How can a nanobody hold a surface where greasy side chains sit among charges and exposed backbone, much of it on loops? That is the problem on this galectin from Rhabditida nematodes: a binder has to cover the nonpolar parts without stranding polar groups away from water.

The target sequence: MHTLHNPIVPFVEAIREELCVGVRITIKGQIAEHHHHSQDFSIELLSGPNIVFHANFRFDHGSHREHKLVMNSCFNGVWGQEVRYSNPLHHHDHFTIVLEVHESHYTLGVNGFNAGSFNHRVDFRTVQAIGIRGMANIEKVHFEGFNFYDSWDNEHNYGHSGYHGYGTEYYEPPRFSDDHPHRHHFH

The starting nanobody: QVQLVESGGGLVQAGGSLRLSCAASGRTSSILLMGWFRQAPGKERESVAAISVSFDYTHYADSVKGRFTISRDNSKNTVYLQMNSLKPEDTAVYYCAAFGLLPGRGRRGKTYWGQGTQVTVSS

Backbone model:
Amino acid sequence: MHTLHNPIVPFVEAIREELCVGVRITIKGQIAEHHHHSQDFSIELLSGPNIVFHANFRFDHGSHREHKLVMNSCFNGVWGQEVRYSNPLHHHDHFTIVLEVHESHYTLGVNGFNAGSFNHRVDFRTVQAIGIRGMANIEKVHFEGFNFYDSWDNEHNYGHSGYHGYGTEYYEPPRFSDDHPHRHHFH
Amino acid sequence: QVQLVESGGGLVQAGGSLRLSCAASGRTSSILLMGWFRQAPGKERESVAAISVSFDYTHYADSVKGRFTISRDNSKNTVYLQMNSLKPEDTAVYYCAAFGLLPGRGRRGKTYWGQGTQVTVSS
């Protein structure tokens, strides 16, 4: 098993093995206070610069001015068809979110209840990383359903708006030079 | 690698129809998604339509919904764009695009582009 403890948001973590049916990624944390720059919370599965699965928790005081969980994909800078659900999270809520891979779709569970699902649009085996950004503090990210080969032991990846360069022909994920969520260095 | 060849462009009067084709060759089994983009003079390239190779998923730009239909024939590795009720603002170079996996570890993707085919809609 592989677990991140208190990763600084925003971040990108490489998924060093292909996703398969039954993989679960569990994300524990707390919805943060509003900030000028980040008024929503997103979990994303990435294939290089493309977003295979985007889950965006929107809040009434956020930039979108709605309280929805909005799912989509983004290929070559083009957002696809939105899939929309109620957002069960509120300001300051503690959460446990479970992203699970099924044969035909992903599910997103929030605090033990199904919050929504997202049908596959491309083969999930193209997914290379998980990204987390926005108004949340993350306590733990736990990965299950993998073999956890030695390749998981050696690298830390993170990003801020800077999923740039991720998934080029040579993978080199962005990194922060500073561990604080309000200070970012991009390379 | 993957090569894409478009055909079917041309000159048509407003209200008319055209059908574009894009044939893929090479490592076609690695293709996950195909689609069409267009670029009018002085404008940025924009998405028109996309279709999943393996799943029941299509997407259309708002400006073409109800007028354009994307479809595929996997036996020929070909996608089609049926363009009906054409308007002068549909005038552009239309590019086929394919997103596919590169070989090797890391599961990297790459987008391949065709050369483009001109579509001109006269009023």

Numbering is sequential along each chain. All three of the nanobody's binding loops, CDR1 to CDR3, meet the target. Each step mutates the working design, meaning the best so far. All structures and outcomes are model predictions, and experiments could tell a different story.

## Step 1: Positions 56 and 99

What happens on changing aspartate 56 to glycine and phenylalanine 99 to leucine? Asp56 in CDR2 has no lasting target contact, while Phe99 in CDR3 rests against target Asn50 and Phe75.

Computed binding falls sharply, and the model cannot place the nanobody reliably. Glycine may loosen CDR2, though the two effects cannot be separated.

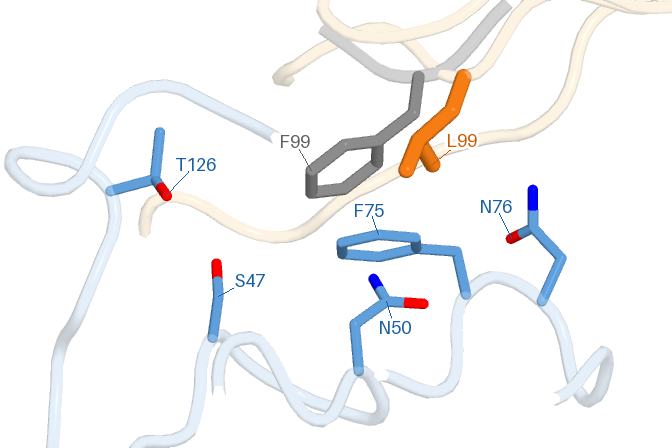
Phenylalanine 99 (gray) to leucine (orange), with target Asn50, Phe75 and Asn76 in blue. In every panel, a dashed line is a polar contact in that particular model; the text follows the consensus of the predictions, so the two can differ.

## Step 2: Positions 55 and 106

How about phenylalanine 55 to isoleucine with glycine 106 to asparagine? Phe55 in CDR2 lies along the target loop from His120 to Asp123, and the Gly106 backbone in CDR3 hydrogen-bonds to target Gln128.

By the model, this variant is far less likely to bind and has no clear pose. Branched isoleucine may fit the loop poorly, or asparagine may restrict CDR3.

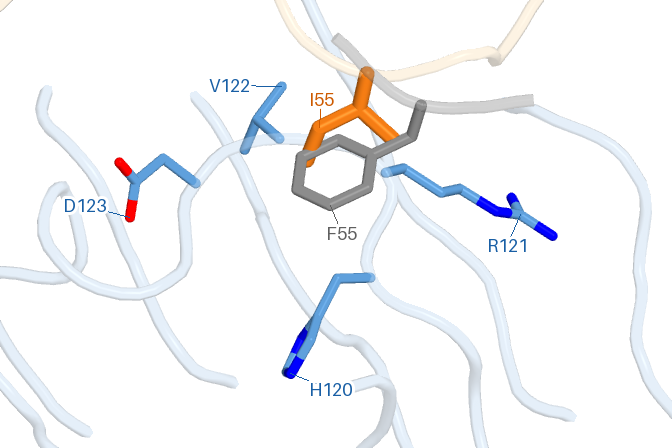
Phenylalanine 55 to isoleucine, beside target His120 to Asp123.

## Step 3: Positions 107 and 108

What follows from arginine 107 to phenylalanine and arginine 108 to histidine in CDR3? Arg107 forms a salt bridge with target Glu18 and hydrogen-bonds to the backbone of target Arg125, close to that residue's positive charge. Arg108 lies along target Thr168 to Tyr170, bonding to the Thr168 backbone.

Computed binding goes up, and both mutations enter the working design. The nanobody shifts: Phe107 retains only a backbone hydrogen bond to target Gln128, Gly106 loses its own, and His108 makes no stable contact. Relief of charge repulsion may outweigh these losses.

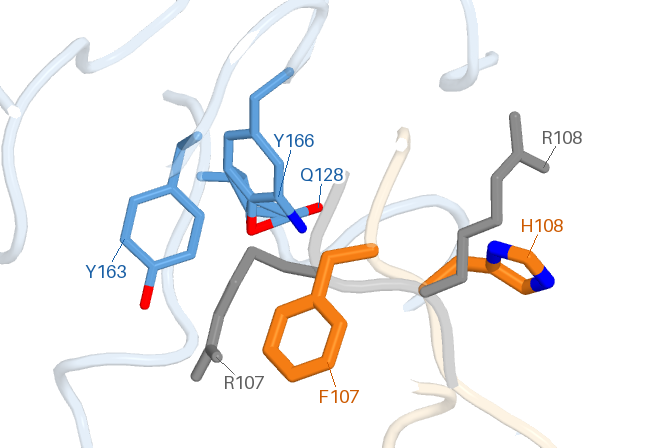
Arginine 107 to phenylalanine and arginine 108 to histidine near target Gln128, Tyr163 and Tyr166, with the old binder overlaid on the new pose.

## Step 4: Positions 33 and 101

What do leucine 33 to phenylalanine and leucine 101 to phenylalanine do? Leu33 in CDR1 now touches target Phe75 and Val122, and Leu101 in CDR3 touches target Thr126.

The pair makes binding much less likely in the model. Both rings keep those partners and Phe33 adds target Arg121, so the contacts alone do not explain it. The nanobody does move, perhaps to accommodate the bulk.

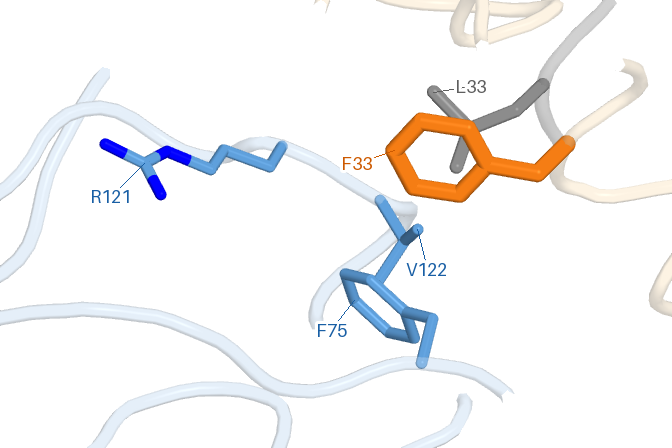
Leucine 33 to phenylalanine, among target Phe75, Arg121 and Val122.

## Step 5: Position 55

What if the only mutation is phenylalanine 55 to arginine, replacing the ring that covers target His120 to Asp123?

Computed binding plunges, leaving no dependable pose. The likely cost is trading a flat surface for a flexible, positive side chain beside target Arg121.

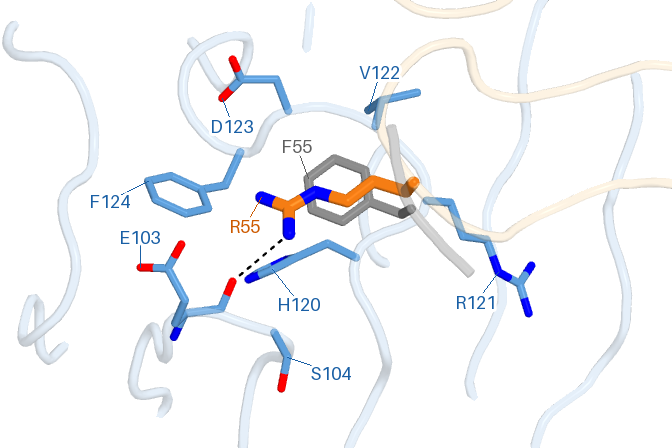
Phenylalanine 55 to arginine, near target Glu103 and His120 to Phe124.

## Step 6: Positions 33 and 99

How does the site respond to leucine 33 to lysine and phenylalanine 99 to lysine? Both old residues touch target Phe75, with Leu33 also reaching Val122, and Phe99 reaching Asn50 and Asn76.

The model finds binding far less likely and settles on no arrangement. Burying charges against Phe75 probably strips them of water with little in return.

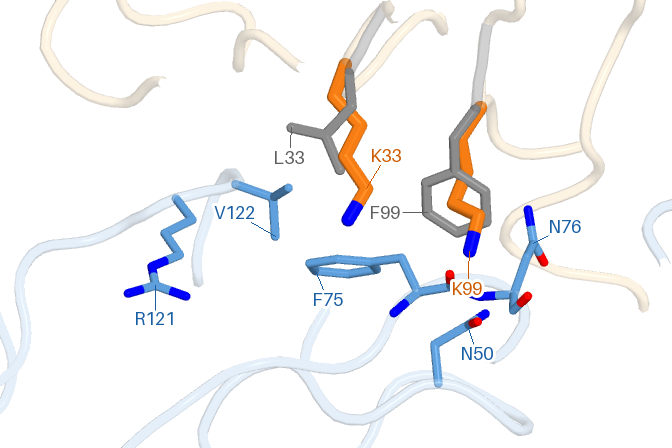
Leucine 33 and phenylalanine 99 to lysine, overlaid on the earlier pose near target Phe75 and Val122.

## Step 7: Positions 57 and 107

What about tyrosine 57 to tryptophan with phenylalanine 107 to leucine? Tyr57 in CDR2 leans on target Arg121 and hydrogen-bonds to both it and the target's Gln81 backbone. Phe107 bonds through its backbone to target Gln128.

Computed binding drops steeply, and the placement becomes uncertain. Leucine can still offer a backbone bond, so suspicion leans toward the missing tyrosine hydroxyl, without proof.

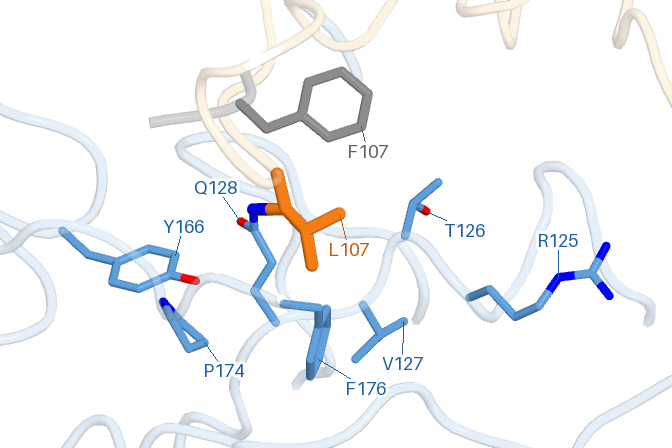
Phenylalanine 107 to leucine, near target Arg125, Gln128 and Tyr166.

## Step 8: Positions 55 and 57

And if tyrosine 57 to tryptophan comes with phenylalanine 55 to leucine? Both original rings contact target Arg121.

This design is also much less likely to bind, by the model, and no trustworthy pose emerges. Shrinking one side chain while enlarging the other may spoil the fit around that arginine.

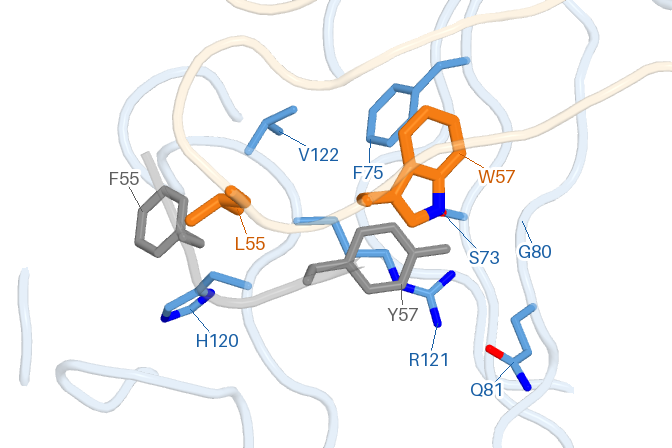
Phenylalanine 55 to leucine and tyrosine 57 to tryptophan, near target Gln81 and Arg121.

## Step 9: Positions 52 and 106

What do two added methyl groups do, through serine 52 to threonine and glycine 106 to alanine? Ser52 in CDR2 hydrogen-bonds to the backbone of target Arg121, while Gly106 now has no regular partner.

Computed binding goes down a long way, with no convincing complex. Threonine might crowd the hydrogen bond, or alanine might disfavor a bend that glycine allows.

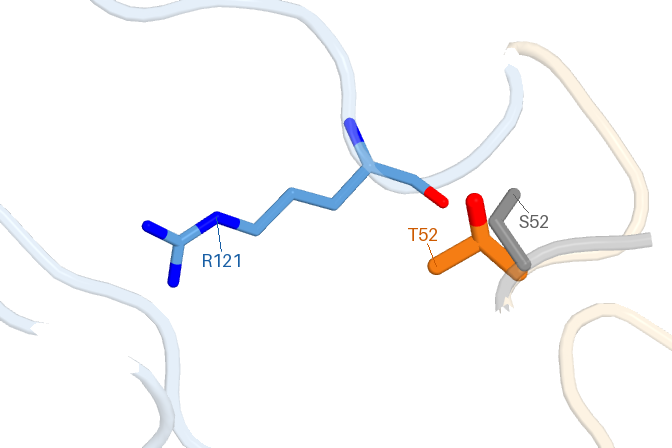
Serine 52 to threonine, overlaid on the earlier pose beside target Arg121.

## Step 10: Positions 32 and 55

Where do leucine 32 to arginine and phenylalanine 55 to serine lead? Leu32 in CDR1 sits against target Val122 and Thr126, and Phe55 also covers Val122.

Binding becomes far less likely, and the model cannot say where the nanobody sits. Both mutations remove nonpolar cover from Val122, a plausible cause.

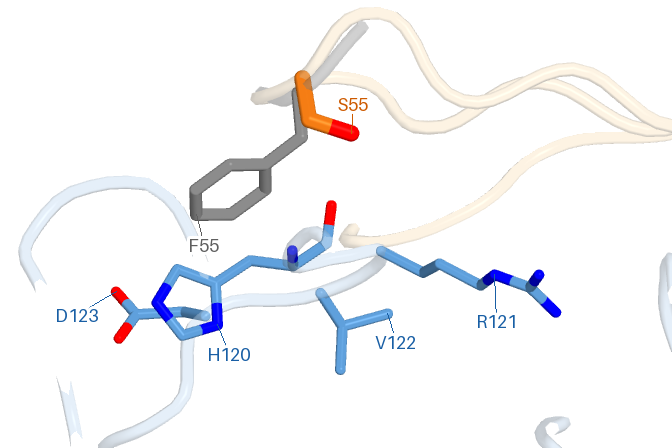
Phenylalanine 55 to serine, overlaid on the earlier pose along target His120 to Asp123.

## Step 11: Position 32

What does leucine 32 to phenylalanine do alone, at that contact with target Val122 and Thr126?

Computed binding goes down. In a shifted pose, Phe32 keeps Val122 but trades Thr126 for target Phe75, while binder Leu33 loses Val122 and binder Phe99 loses Phe75. The ring seems to displace its neighbors.

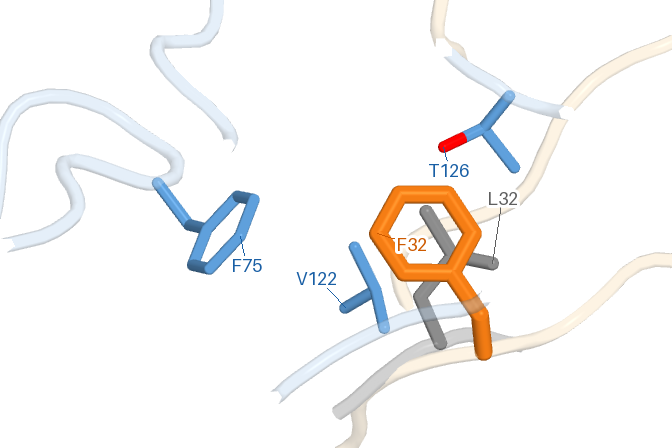
Leucine 32 to phenylalanine, with target Phe75, Val122 and Thr126.

## Step 12: Positions 55 and 99

How does phenylalanine 55 to tyrosine fare alongside phenylalanine 99 to leucine? The first ring spans target His120 to Asp123, and the second meets target Asn50, Phe75 and Asn76.

The model rates this design more likely to bind, so both mutations are kept. As the pose adjusts, Tyr55 holds the same partners, Leu99 keeps only Phe75, and binder Leu33 leaves target Val122. Tyrosine may preserve the flat fit while offering a polar edge to charged surroundings, though either mutation could drive the gain. Leu99 also appears in step 1, so its context evidently matters.

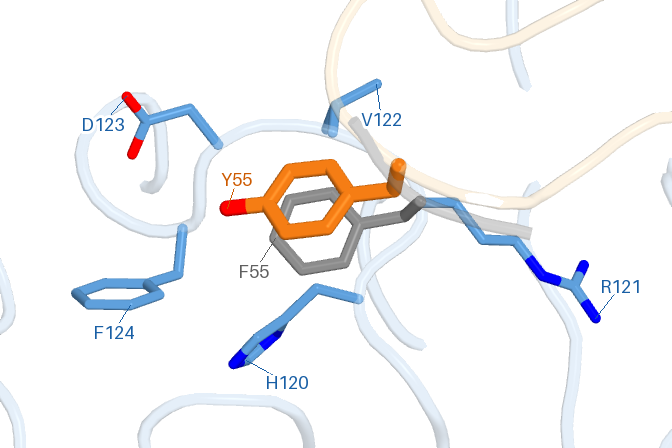
Phenylalanine 55 to tyrosine, along target His120 to Phe124.

## Step 13: Positions 32 and 99

What if leucine 32 to phenylalanine is paired with leucine 99 to isoleucine? Leu32 touches target Val122 and Thr126, and Leu99 touches target Phe75.

Computed binding declines. The nanobody moves, with Phe32 adding target Phe75 and Ile99 adding target Asn50 and Asn76. These extra contacts do not account for the result.

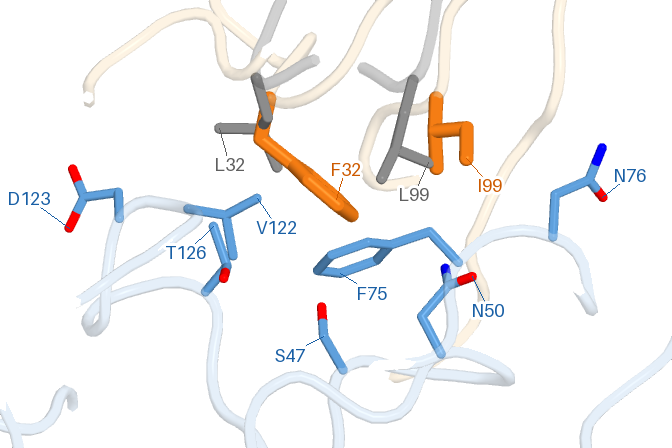
Leucine 32 to phenylalanine and leucine 99 to isoleucine, near target Asn50, Phe75 and Val122.

## Step 14: Position 57

What comes of tyrosine 57 to arginine, replacing the link between target Gln81 and Arg121?

A large fall in computed binding follows, with no well-defined pose. The new positive charge probably repels Arg121, on top of losing the ring.

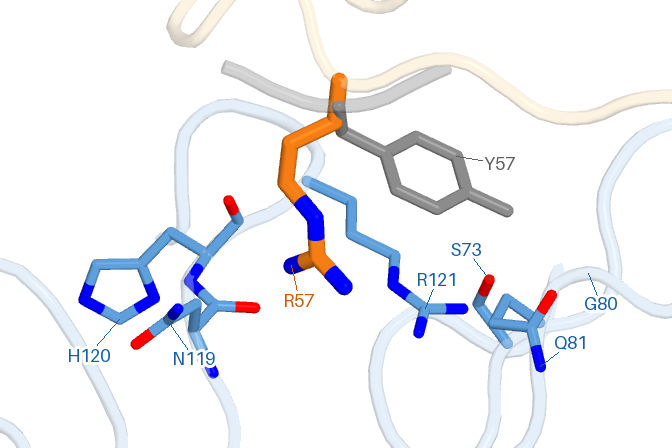
Tyrosine 57 to arginine, overlaid on the earlier pose near target Gln81 and Arg121.

## Step 15: Position 57 again

And tyrosine 57 to serine, which keeps a hydroxyl at the position facing target Gln81 and Arg121?

The nanobody is far less likely to bind, by the model, and its position is unresolved. Serine is probably too short to reach either partner.

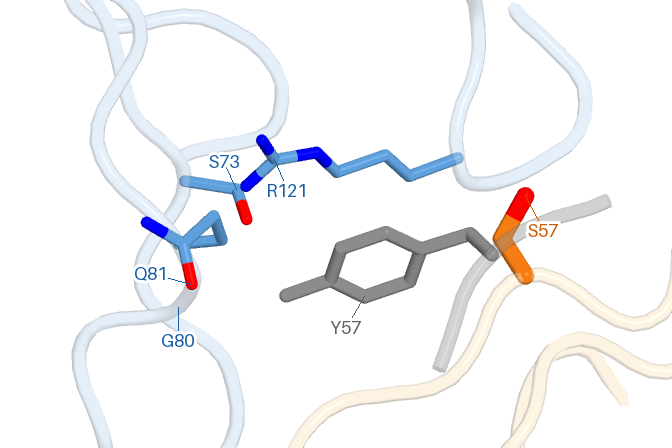
Tyrosine 57 to serine, overlaid on the earlier pose near target Gln81 and Arg121.

## Step 16: Positions 33 and 57

What results from leucine 33 to phenylalanine with tyrosine 57 to leucine? Leu33 rests on target Phe75, while Tyr57 bridges target Gln81 and Arg121.

Computed binding sinks heavily, and no reliable complex forms. Leucine's side chain cannot hydrogen-bond, and Phe33, also present in step 4, may add crowding.

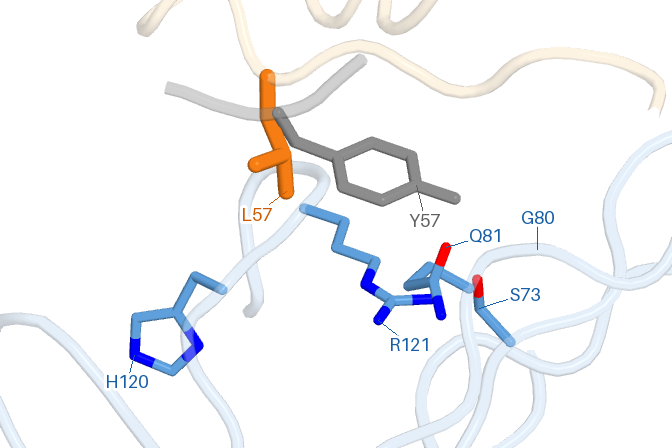
Tyrosine 57 to leucine, overlaid on the earlier pose near target Gln81 and Arg121.

## Step 17: Position 59

What does histidine 59 to glutamine do, where CDR2 lies against target Gly80?

Computed binding rises, and the mutation joins the working design. Gln59 still touches Gly80, in a shifted pose. A flexible amide may settle more easily against the backbone there, but the contacts give no clear reason.

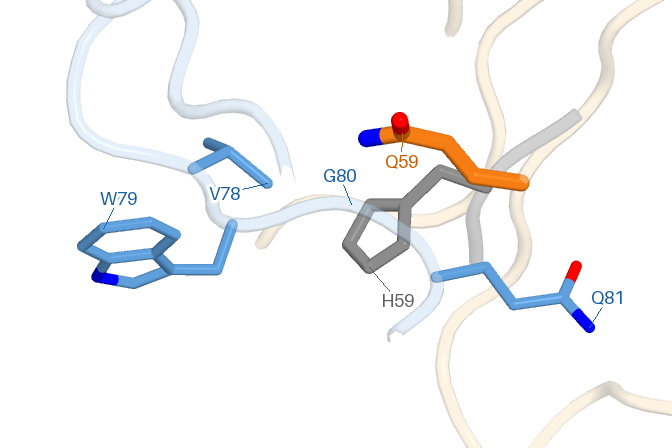
Histidine 59 to glutamine, beside target Val78 to Gln81.

## What this target wants

The best design comes from step 17 and carries Tyr55, Gln59, Leu99, Phe107 and His108. Its interface is predicted with confidence, and its computed binding is far above that of the start.

Its sequence: QVQLVESGGGLVQAGGSLRLSCAASGRTSSILLMGWFRQAPGKERESVAAISVSYDYTQYADSVKGRFTISRDNSKNTVYLQMNSLKPEDTAVYYCAALGLLPGRGFHGKTYWGQGTQVTVSS

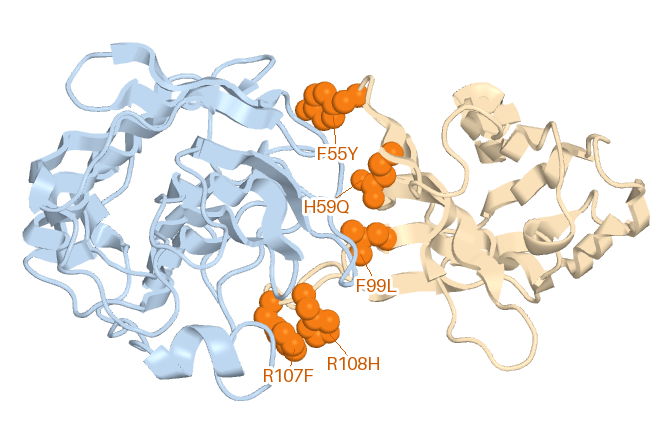
The final complex, with the target pale blue, the binder pale orange and the mutated side chains as orange spheres.

The predictions favor a CDR2 fitted around target Arg121. That means an aromatic ring at binder position 55, serine at 52 bonding to the target backbone, and tyrosine at 57, whose ring and hydroxyl link Arg121 to Gln81. Every variant lacking one of these fares far worse, although Ser52 is never changed alone. At 59, glutamine is preferred to histidine.

Over target Phe75, Val122 and Thr126, the model favors medium-sized nonpolar side chains, with leucines at binder positions 32, 33, 99 and 101. At the edge, it prefers Phe107 and His108 to two arginines, with Phe107 ending up against target Thr168. Binder Phe37 and Ser47 touch target Val78, and binder Thr111 hydrogen-bonds to target Asn76, but these remain untested.

The predictions argue against positive charge near target Arg121 or on the nonpolar patch, and against replacing that patch's leucine partners with bulkier rings, even when the rings touch more of the target.